How does a binder grip a greasy patch bordered by charged side chains? This site on a DUF2147 domain-containing protein from Saprospiraceae sets methionine, valine, isoleucine and leucine beside lysine, arginine and glutamate. The binder is a nanobody. All structures and outcomes here are computer predictions, with nothing measured at the bench.

Target: MKYRISLFILLGIFVQSGFSQNAIGIWKNLDDSDGKEKSHIEIYEHNGKLRGKVIKLLPSATITKCDQCTGDKKGKSLVGMDILWDMVKVGNKWENGEILDPKSGKIYSCKIELDGKDKLKVRGFMGVSILGRTQTWYKVK

Starting nanobody: EVQLVESGGGLVQTGDSLRLSCAASGSSGPFYVSAWFRQAPGKQRELVARVYEDGDIYYADFAKVRFTISRDTAKQTVYLQMSSLRPEDTAVYYCAVVVGQKLYWGQGTQVTVSS

The predicted pose of the binder on its target:
């Protein structure tokens, strides 16, 4: 095969470079202390924005209810709760949404970015993103 | 209104230690995060270290071994202990805190490390 691949590779590379950077799916987070799965989060689309719902708690989870939440989430079960909402696609990232930490009941500004096909970088912050914290969520097989 | 006053900067020699202090006033609550930044001449301001109210600490790579961030919540004071100082540590050091979603800055304190 002659190396006309440089033209089709550029087109193929552009097609492969354009393959979906999609955060929709089921993701797991891990407990920082022991590396065990803590929960599964389903990220889904609603009205053109991403939301995330706790769909499963694993035995390493330390809480099952949002006792520290305010408003209508106070004391509610974590399973079935939206903890991520209003994420807007901005280029290759998702921004302008919020994430709830159910343990503290605190709500953070949020940015999300894919890291390859199997990792999701979830950054929560108040004030400015450089002072935030990033968790890595992993694709559930 | 939260106000931050840094102190402890000055002129020191390579290898010296300094302790920076940042006293906060005008806040009744805990800080969600407290941080030190620095800005060398002609460079962008960069994060040195930060500590969350739950005790979680981050250091920039240049600070990991030589600098320690700490706090005294009773005094509403944030510290940066700097050891083994080098000329490249010369900068204005700024304290920053987040309270109620809002970021507050101090005026900065100059650290100059001579060879």
């Amino acid at each position: 095969m002659k190396y006309r691949i440089s033209l089709f590779i550029l087109l193929g590379i552009f097609v492969q470079s354009g393959f979906s950077q999609n955060a929709i799916g089921i993701w797991k987070n891990l407990d920082d202390s022991d590396g065990k799965e803590k929960s599964h989060i389903e990220i889904y689309e609603h009205n053109g924005k991403l939301r995330g719902k706790v769909i499963k708690l694993l035995p390493s989870a330390t809480i099952t209810k949002c006792d520290q939440c305010t408003g209508d989430k106070k004391g509610k079960s974590l399973v079935g709760m939206d903890i991520l909402w209003d994420m807007v696609k901005v280029g290759n990232k998702w921004e302008n949404g919020e994430i709830l930490d159910p343990k503290s009941g605190k709500i953070y500004s949020c940015k999300i970015e894919l890291d390859g096909k199997d990792k999701l970088k979830v950054r929560g912050f108040m004030g400015v993103s450089i002072l935030g914290r990033t968790q890595t969520w992993y694709k559930v097989k | 209104e939260v106000q931050l006053v840094e102190s402890g900067g000055g002129l020191v020699q390579t290898g010296d230690s300094l302790r920076l202090s940042c006293a906060a006033s005008g806040s009744s609550g805990p800080f969600y995060v407290s941080a030190w930044f620095r800005q060398a001449p002609g460079k962008q301001r960069e994060l040195v270290a930060r500590v969350y109210e739950d005790g979680d600490i981050y250091y920039a790579d240049f600070a990991k071994v030589r600098f320690t961030i700490s706090r005294d919540t009773a005094k509403q004071t944030v510290y940066l202990q700097m050891s083994s100082l080098r000329p490249e540590d010369t900068a204005v050091y700024y304290c920053a805190v987040v309270v109620g979603q809002k970021l507050y800055w101090g005026q900065g304190t100059q650290v100059t490390v001579s060879s």

Numbering is sequential along each chain, not an antibody scheme. Each mutant is made from and compared with the template, the best design so far.

## Position 50

R50, in the binder's CDR2 loop, rests against target L131. Does R to W at position 50 undermine what the template does well?

No, it is predicted to keep pace, and the template stays. Tryptophan also meets L131, suggesting that either side chain supplies enough nonpolar surface.

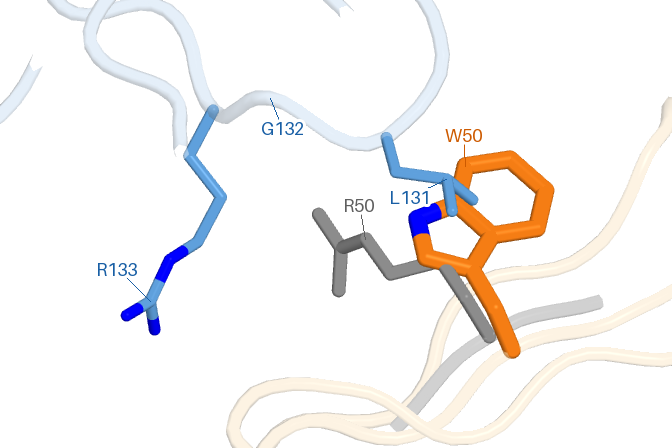
R to W at position 50 near target L131, G132 and R133, with the old side chain gray, the new orange and the target blue. Dashes in these pictures mark polar contacts in a single prediction; only those that persist from model to model count as bonds in the text.

## Position 32

In CDR1, Y32 lies against target Y108 and M126. Does Y to W at position 32 reduce affinity?

No, predicted affinity seems steady. The larger ring keeps both contacts and reaches target F125 and L131, but without clear benefit, so tyrosine stays.

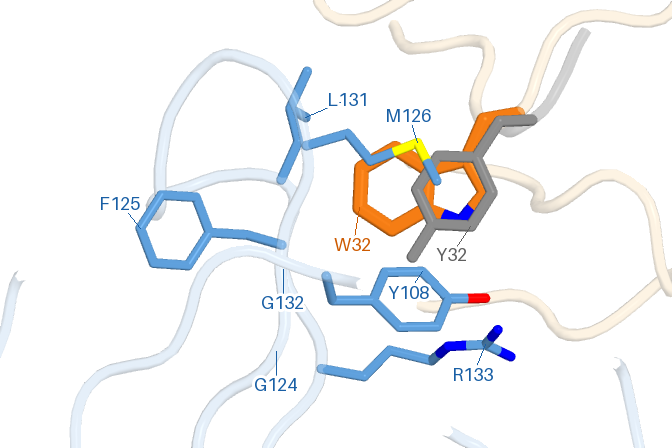
Y to W at position 32, with target Y108, F125, M126 and L131.

## Position 54

D54 in CDR2 forms a salt bridge with target R133. Does D to Y at position 54 weaken the interaction?

Yes, the modelled interaction weakens greatly, and no reliable binding arrangement emerges. A bulky, neutral ring probably cannot stand in for the negative charge facing R133.

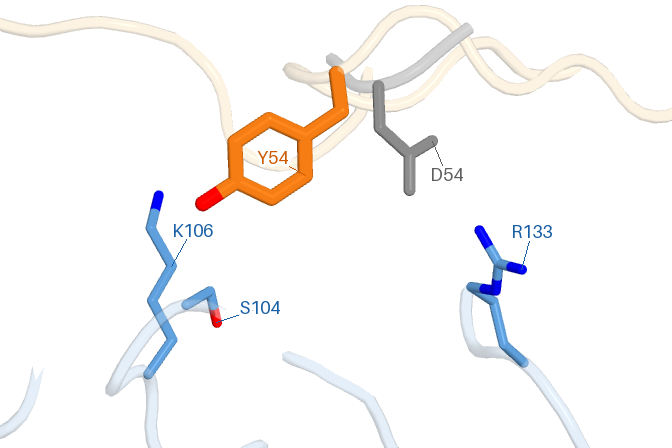
D to Y at position 54, with target S104, K106 and R133.

## Position 53

The binder's neighboring E53 pairs with the charge of target K106. Does E to Y at position 53 undermine the template?

No, it keeps pace in the prediction, though it is not adopted. Tyrosine only grazes target Y108 and R133, so this salt bridge seems more dispensable than the one at 54.

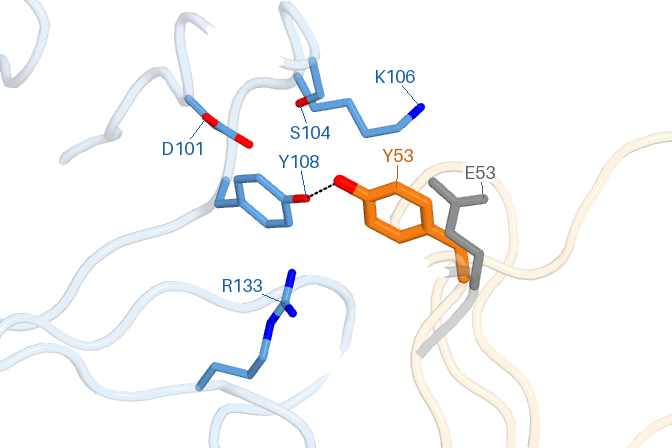
E to Y at position 53, with target K106, Y108 and R133.

## Positions 32, 56 and 103

Binder Y32 touches target Y108 and M126, CDR2's D56 bridges to target R133, and CDR3's L103 meets target V128. Do Y to R at position 32, D to E at position 56 and L to F at position 103 together reduce affinity?

Yes, predicted affinity falls sharply, leaving the contacts uncertain. Arginine near target K106 may be repelled, but no single replacement can be blamed.

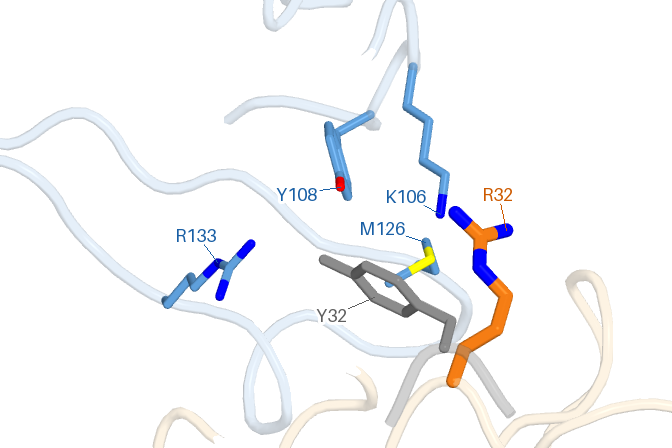
Y to R at position 32, with target K106, Y108 and M126.

## Position 103

Binder L103 makes a hydrophobic contact with target V128. Does L to Q at position 103 weaken the interaction?

Yes, the computed interaction is far weaker, with no dependable placement of the nanobody. Glutamine is similar in size, so its polar amide is the likely mismatch for valine.

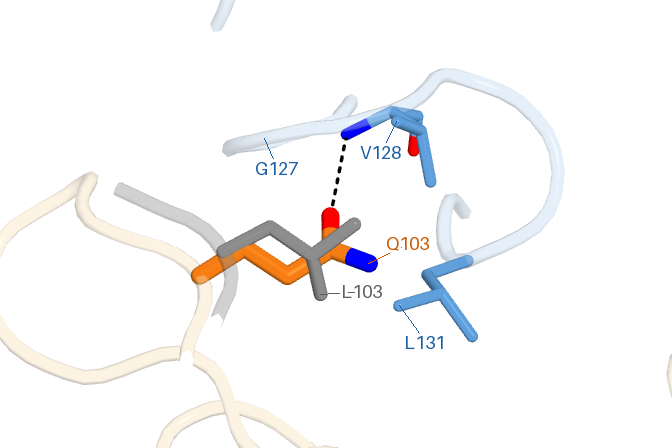
L to Q at position 103, with target G127, V128 and L131.

## Lysine at 32

Does Y to K at position 32, replacing the ring that lies on target Y108 and M126, undermine the template?

Yes, severely, according to the prediction, and the new contacts are unclear. Lysine, like arginine earlier, may bring positive charge too near target K106.

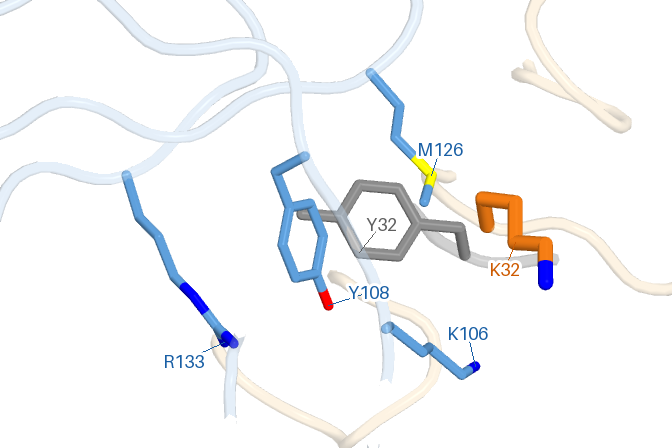
Y to K at position 32, with target K106, Y108 and M126.

## Position 52

CDR2's Y52 hydrogen bonds to the target backbone at L131 and R133 and leans on G132 and R133. Does Y to N at position 52 reduce affinity?

Yes, predicted affinity decreases, and the binding geometry becomes uncertain. Asparagine can form hydrogen bonds but is probably too short to reproduce tyrosine's contacts.

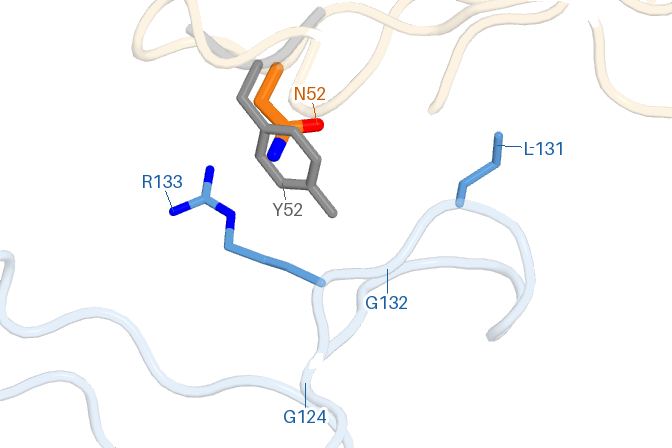
Y to N at position 52, with target L131, G132 and R133.

## Positions 33, 101 and 103

CDR1's V33 touches target L131, while CDR3's Q101 and L103 touch target M126 and V128, respectively. Do V to F at position 33, Q to R at position 101 and L to E at position 103 weaken the interaction?

Yes, it is predicted to be much weaker, with no trustworthy pose. Given glutamine's result at 103, a charge there is a plausible cause, though the effects are not separated.

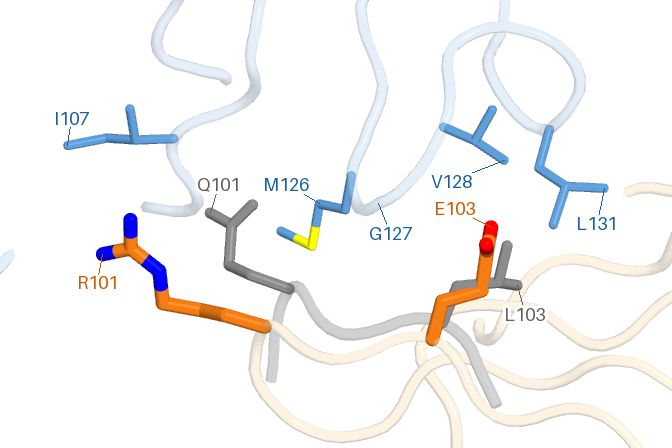
Q to R at position 101 and L to E at position 103, overlaid on the template's pose near target I107, M126 and V128.

## Aspartate at 32

Binder Y32 still rests on target Y108 and M126. Does Y to D at position 32 undermine the template?

No, it is predicted to build on it, and this mutant becomes the template. D32 keeps the M126 contact and forms a salt bridge with target K106, while binder R50 gains a hydrogen bond to the backbone of target G132. Charge seems to explain the series: neutral rings are tolerated, positive side chains disfavored and a negative one preferred.

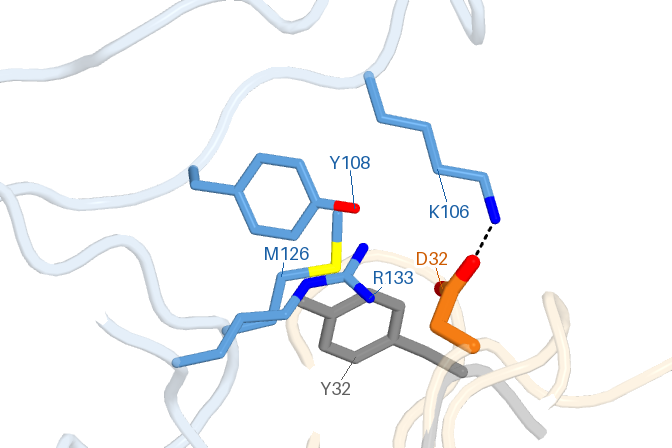
Y to D at position 32, with target K106, Y108 and M126.

## Positions 28, 33 and 101

CDR1's S28 has no stable target contact, and V33 touches target L131. Binder Q101 meets target M126 and now hydrogen bonds to the backbone of target I107. Do S to T at position 28, V to I at position 33 and Q to R at position 101 reduce affinity?

No, predicted affinity increases, and all three enter the template. R101 keeps glutamine's contacts, adding a salt bridge to target E98 and a hydrogen bond to target S109. Binder I33 stays on L131, T28 remains unengaged, and R50 loses its backbone bond. Arginine's reach and charge may explain the gain, but it is not tested alone.

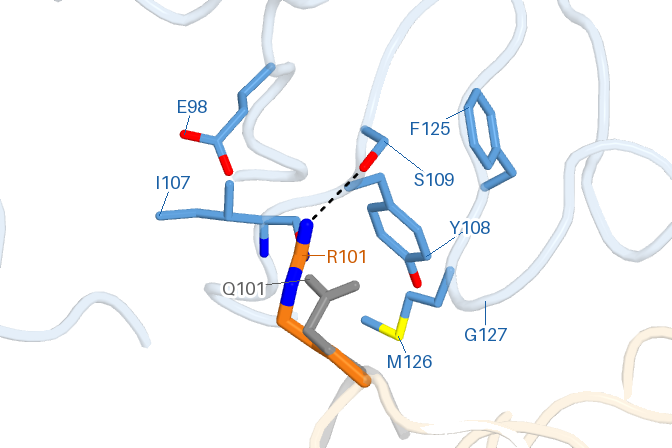
Q to R at position 101, with target E98, I107, S109 and M126.

## Lysine at 52

Binder Y52 now contacts target Y108 and R133 and bonds to the backbone of L131. Does Y to K at position 52 weaken the interaction?

Yes, the modelled interaction weakens drastically, and the nanobody cannot be placed reliably. Losing the ring while adding positive charge beside R133 is the likely cost.

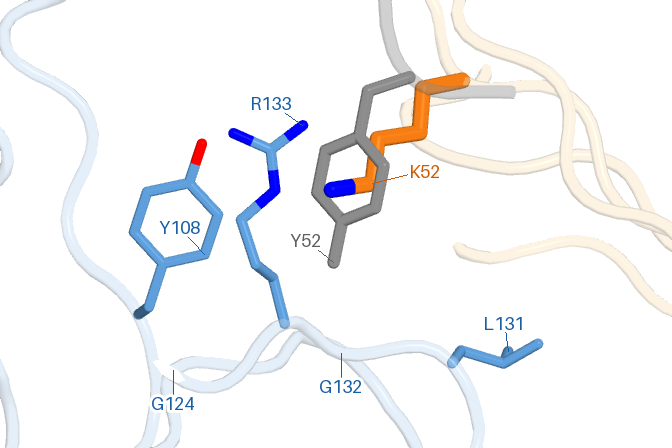
Y to K at position 52, with target Y108, L131 and R133.

## Position 33

Binder I33 sits against target L131. Does I to D at position 33 undermine the template?

Yes, predicted binding suffers heavily, and the contacts are unresolved. Aspartate would presumably have to shed water against a leucine that offers its charge no partner.

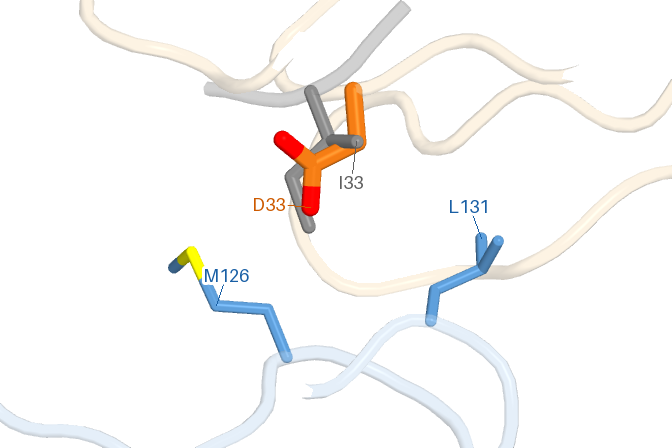
I to D at position 33, with target M126 and L131.

## Positions 33, 53 and 101

Binder I33 touches target L131, E53 pairs with target K106, and R101 engages target E98, I107, S109 and M126. Do I to Q at position 33, E to D at position 53 and R to K at position 101 reduce affinity?

Yes, computed affinity drops steeply. Both salt bridges survive, but Q33 only brushes M126 and L131, K101 lacks arginine's hydrogen bonds to I107 and S109, and binder Y52 leaves target Y108. Lost packing and lost hydrogen bonds could both contribute.

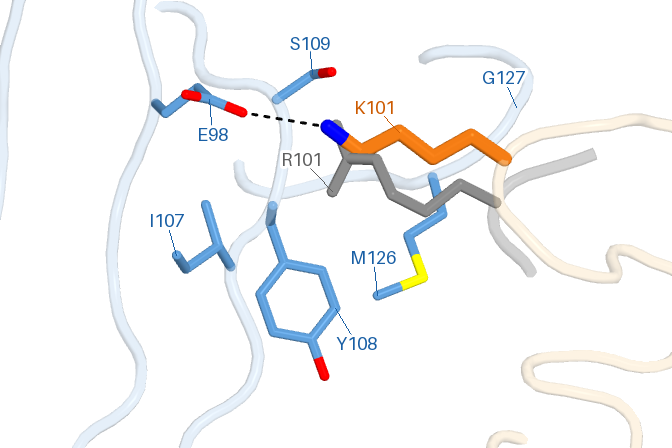
R to K at position 101, with target E98, I107, S109 and M126.

## Phenylalanine at 52

Binder Y52 lies against target Y108 and R133 and bonds to the L131 backbone. Does Y to F at position 52 weaken the interaction?

Yes, the predicted interaction weakens. The ring still contacts target Y108 and R133, now also L131 and G132, and binder R50 regains its backbone bond. Phenylalanine lacks the hydroxyl, however, suggesting that tyrosine's hydrogen bond matters.

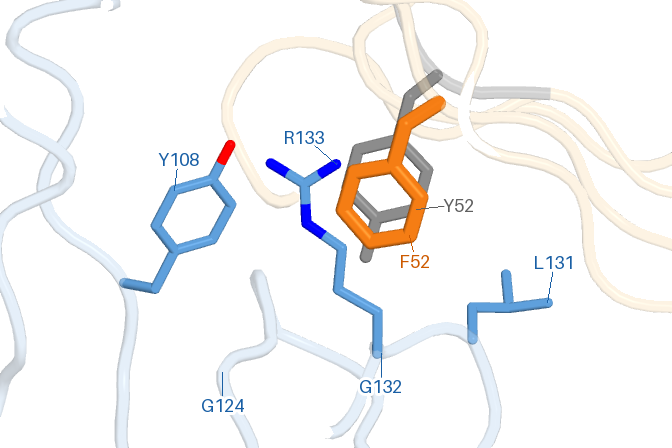
Y to F at position 52, with target Y108, L131, G132 and R133.

## Aspartate at 53

Binder E53 forms a salt bridge with target K106. Does E to D at position 53, on its own, undermine the template?

No, it improves predicted binding and is carried forward. The bridge persists, binder R101 settles against target I107, and binder Y52 loses touch with target Y108. The contacts do not clearly explain the gain, but the earlier triple mutant's loss probably came from position 33, 101 or both.

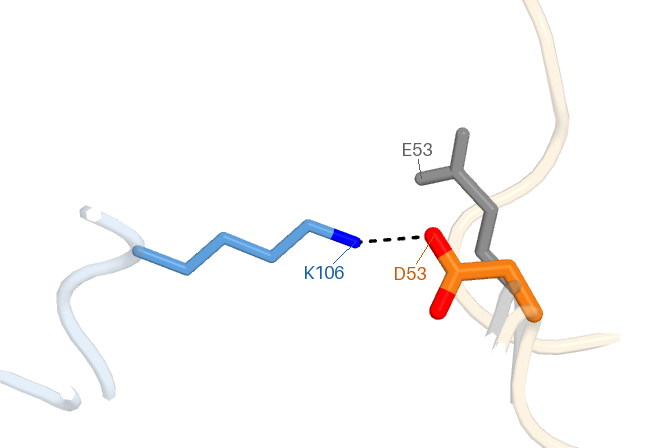
E to D at position 53, with target K106.

## Position 34

S34 in CDR1 makes no lasting contact with the target. Does S to M at position 34 reduce affinity?

No, predicted affinity seems steady, probably because methionine does not engage the target either. Serine stays.

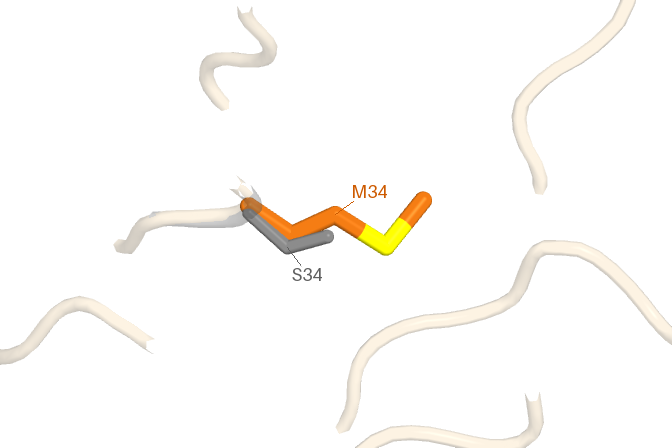
S to M at position 34, with no target residue near enough to draw.

## What does this target want from a binder?

The best design is predicted to bind far better than the starting nanobody. It carries T28, D32, I33, D53 and R101.

Final nanobody: EVQLVESGGGLVQTGDSLRLSCAASGSTGPFDISAWFRQAPGKQRELVARVYDDGDIYYADFAKVRFTISRDTAKQTVYLQMSSLRPEDTAVYYCAVVVGRKLYWGQGTQVTVSS

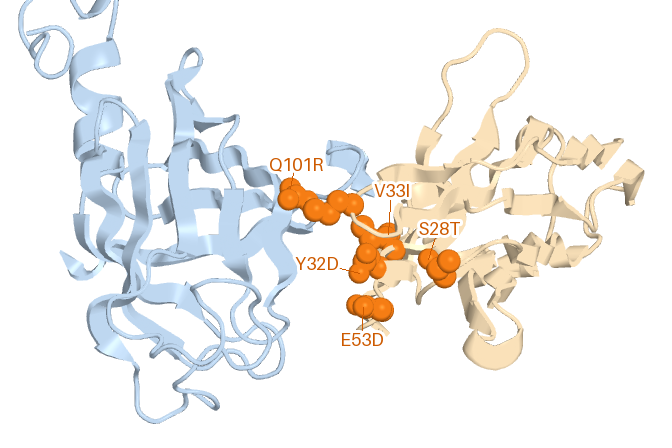
The final complex, with the target pale blue, the binder pale orange and side chains changed from the start as orange spheres.

The predictions favor nonpolar cover for the target's hydrophobic patch: binder I33, F37 and L47 over target I130 and L131, binder V98 on target M126, and binder L103 on target V128. Around it they favor matched charges, with aspartates at 32 and 53 facing target K106 and those at 54 and 56 facing target R133. Arginine at 101 both pairs with target E98 and donates hydrogen bonds, while tyrosine at 52 offers a ring for packing and a hydroxyl for the target backbone.

They disfavor positive charge at binder positions 32 and 52, polar or acidic side chains at 33 and 103, and trading the acid at 54 for a ring. Extra bulk at 32, 34 or 50 brings no clear predicted gain.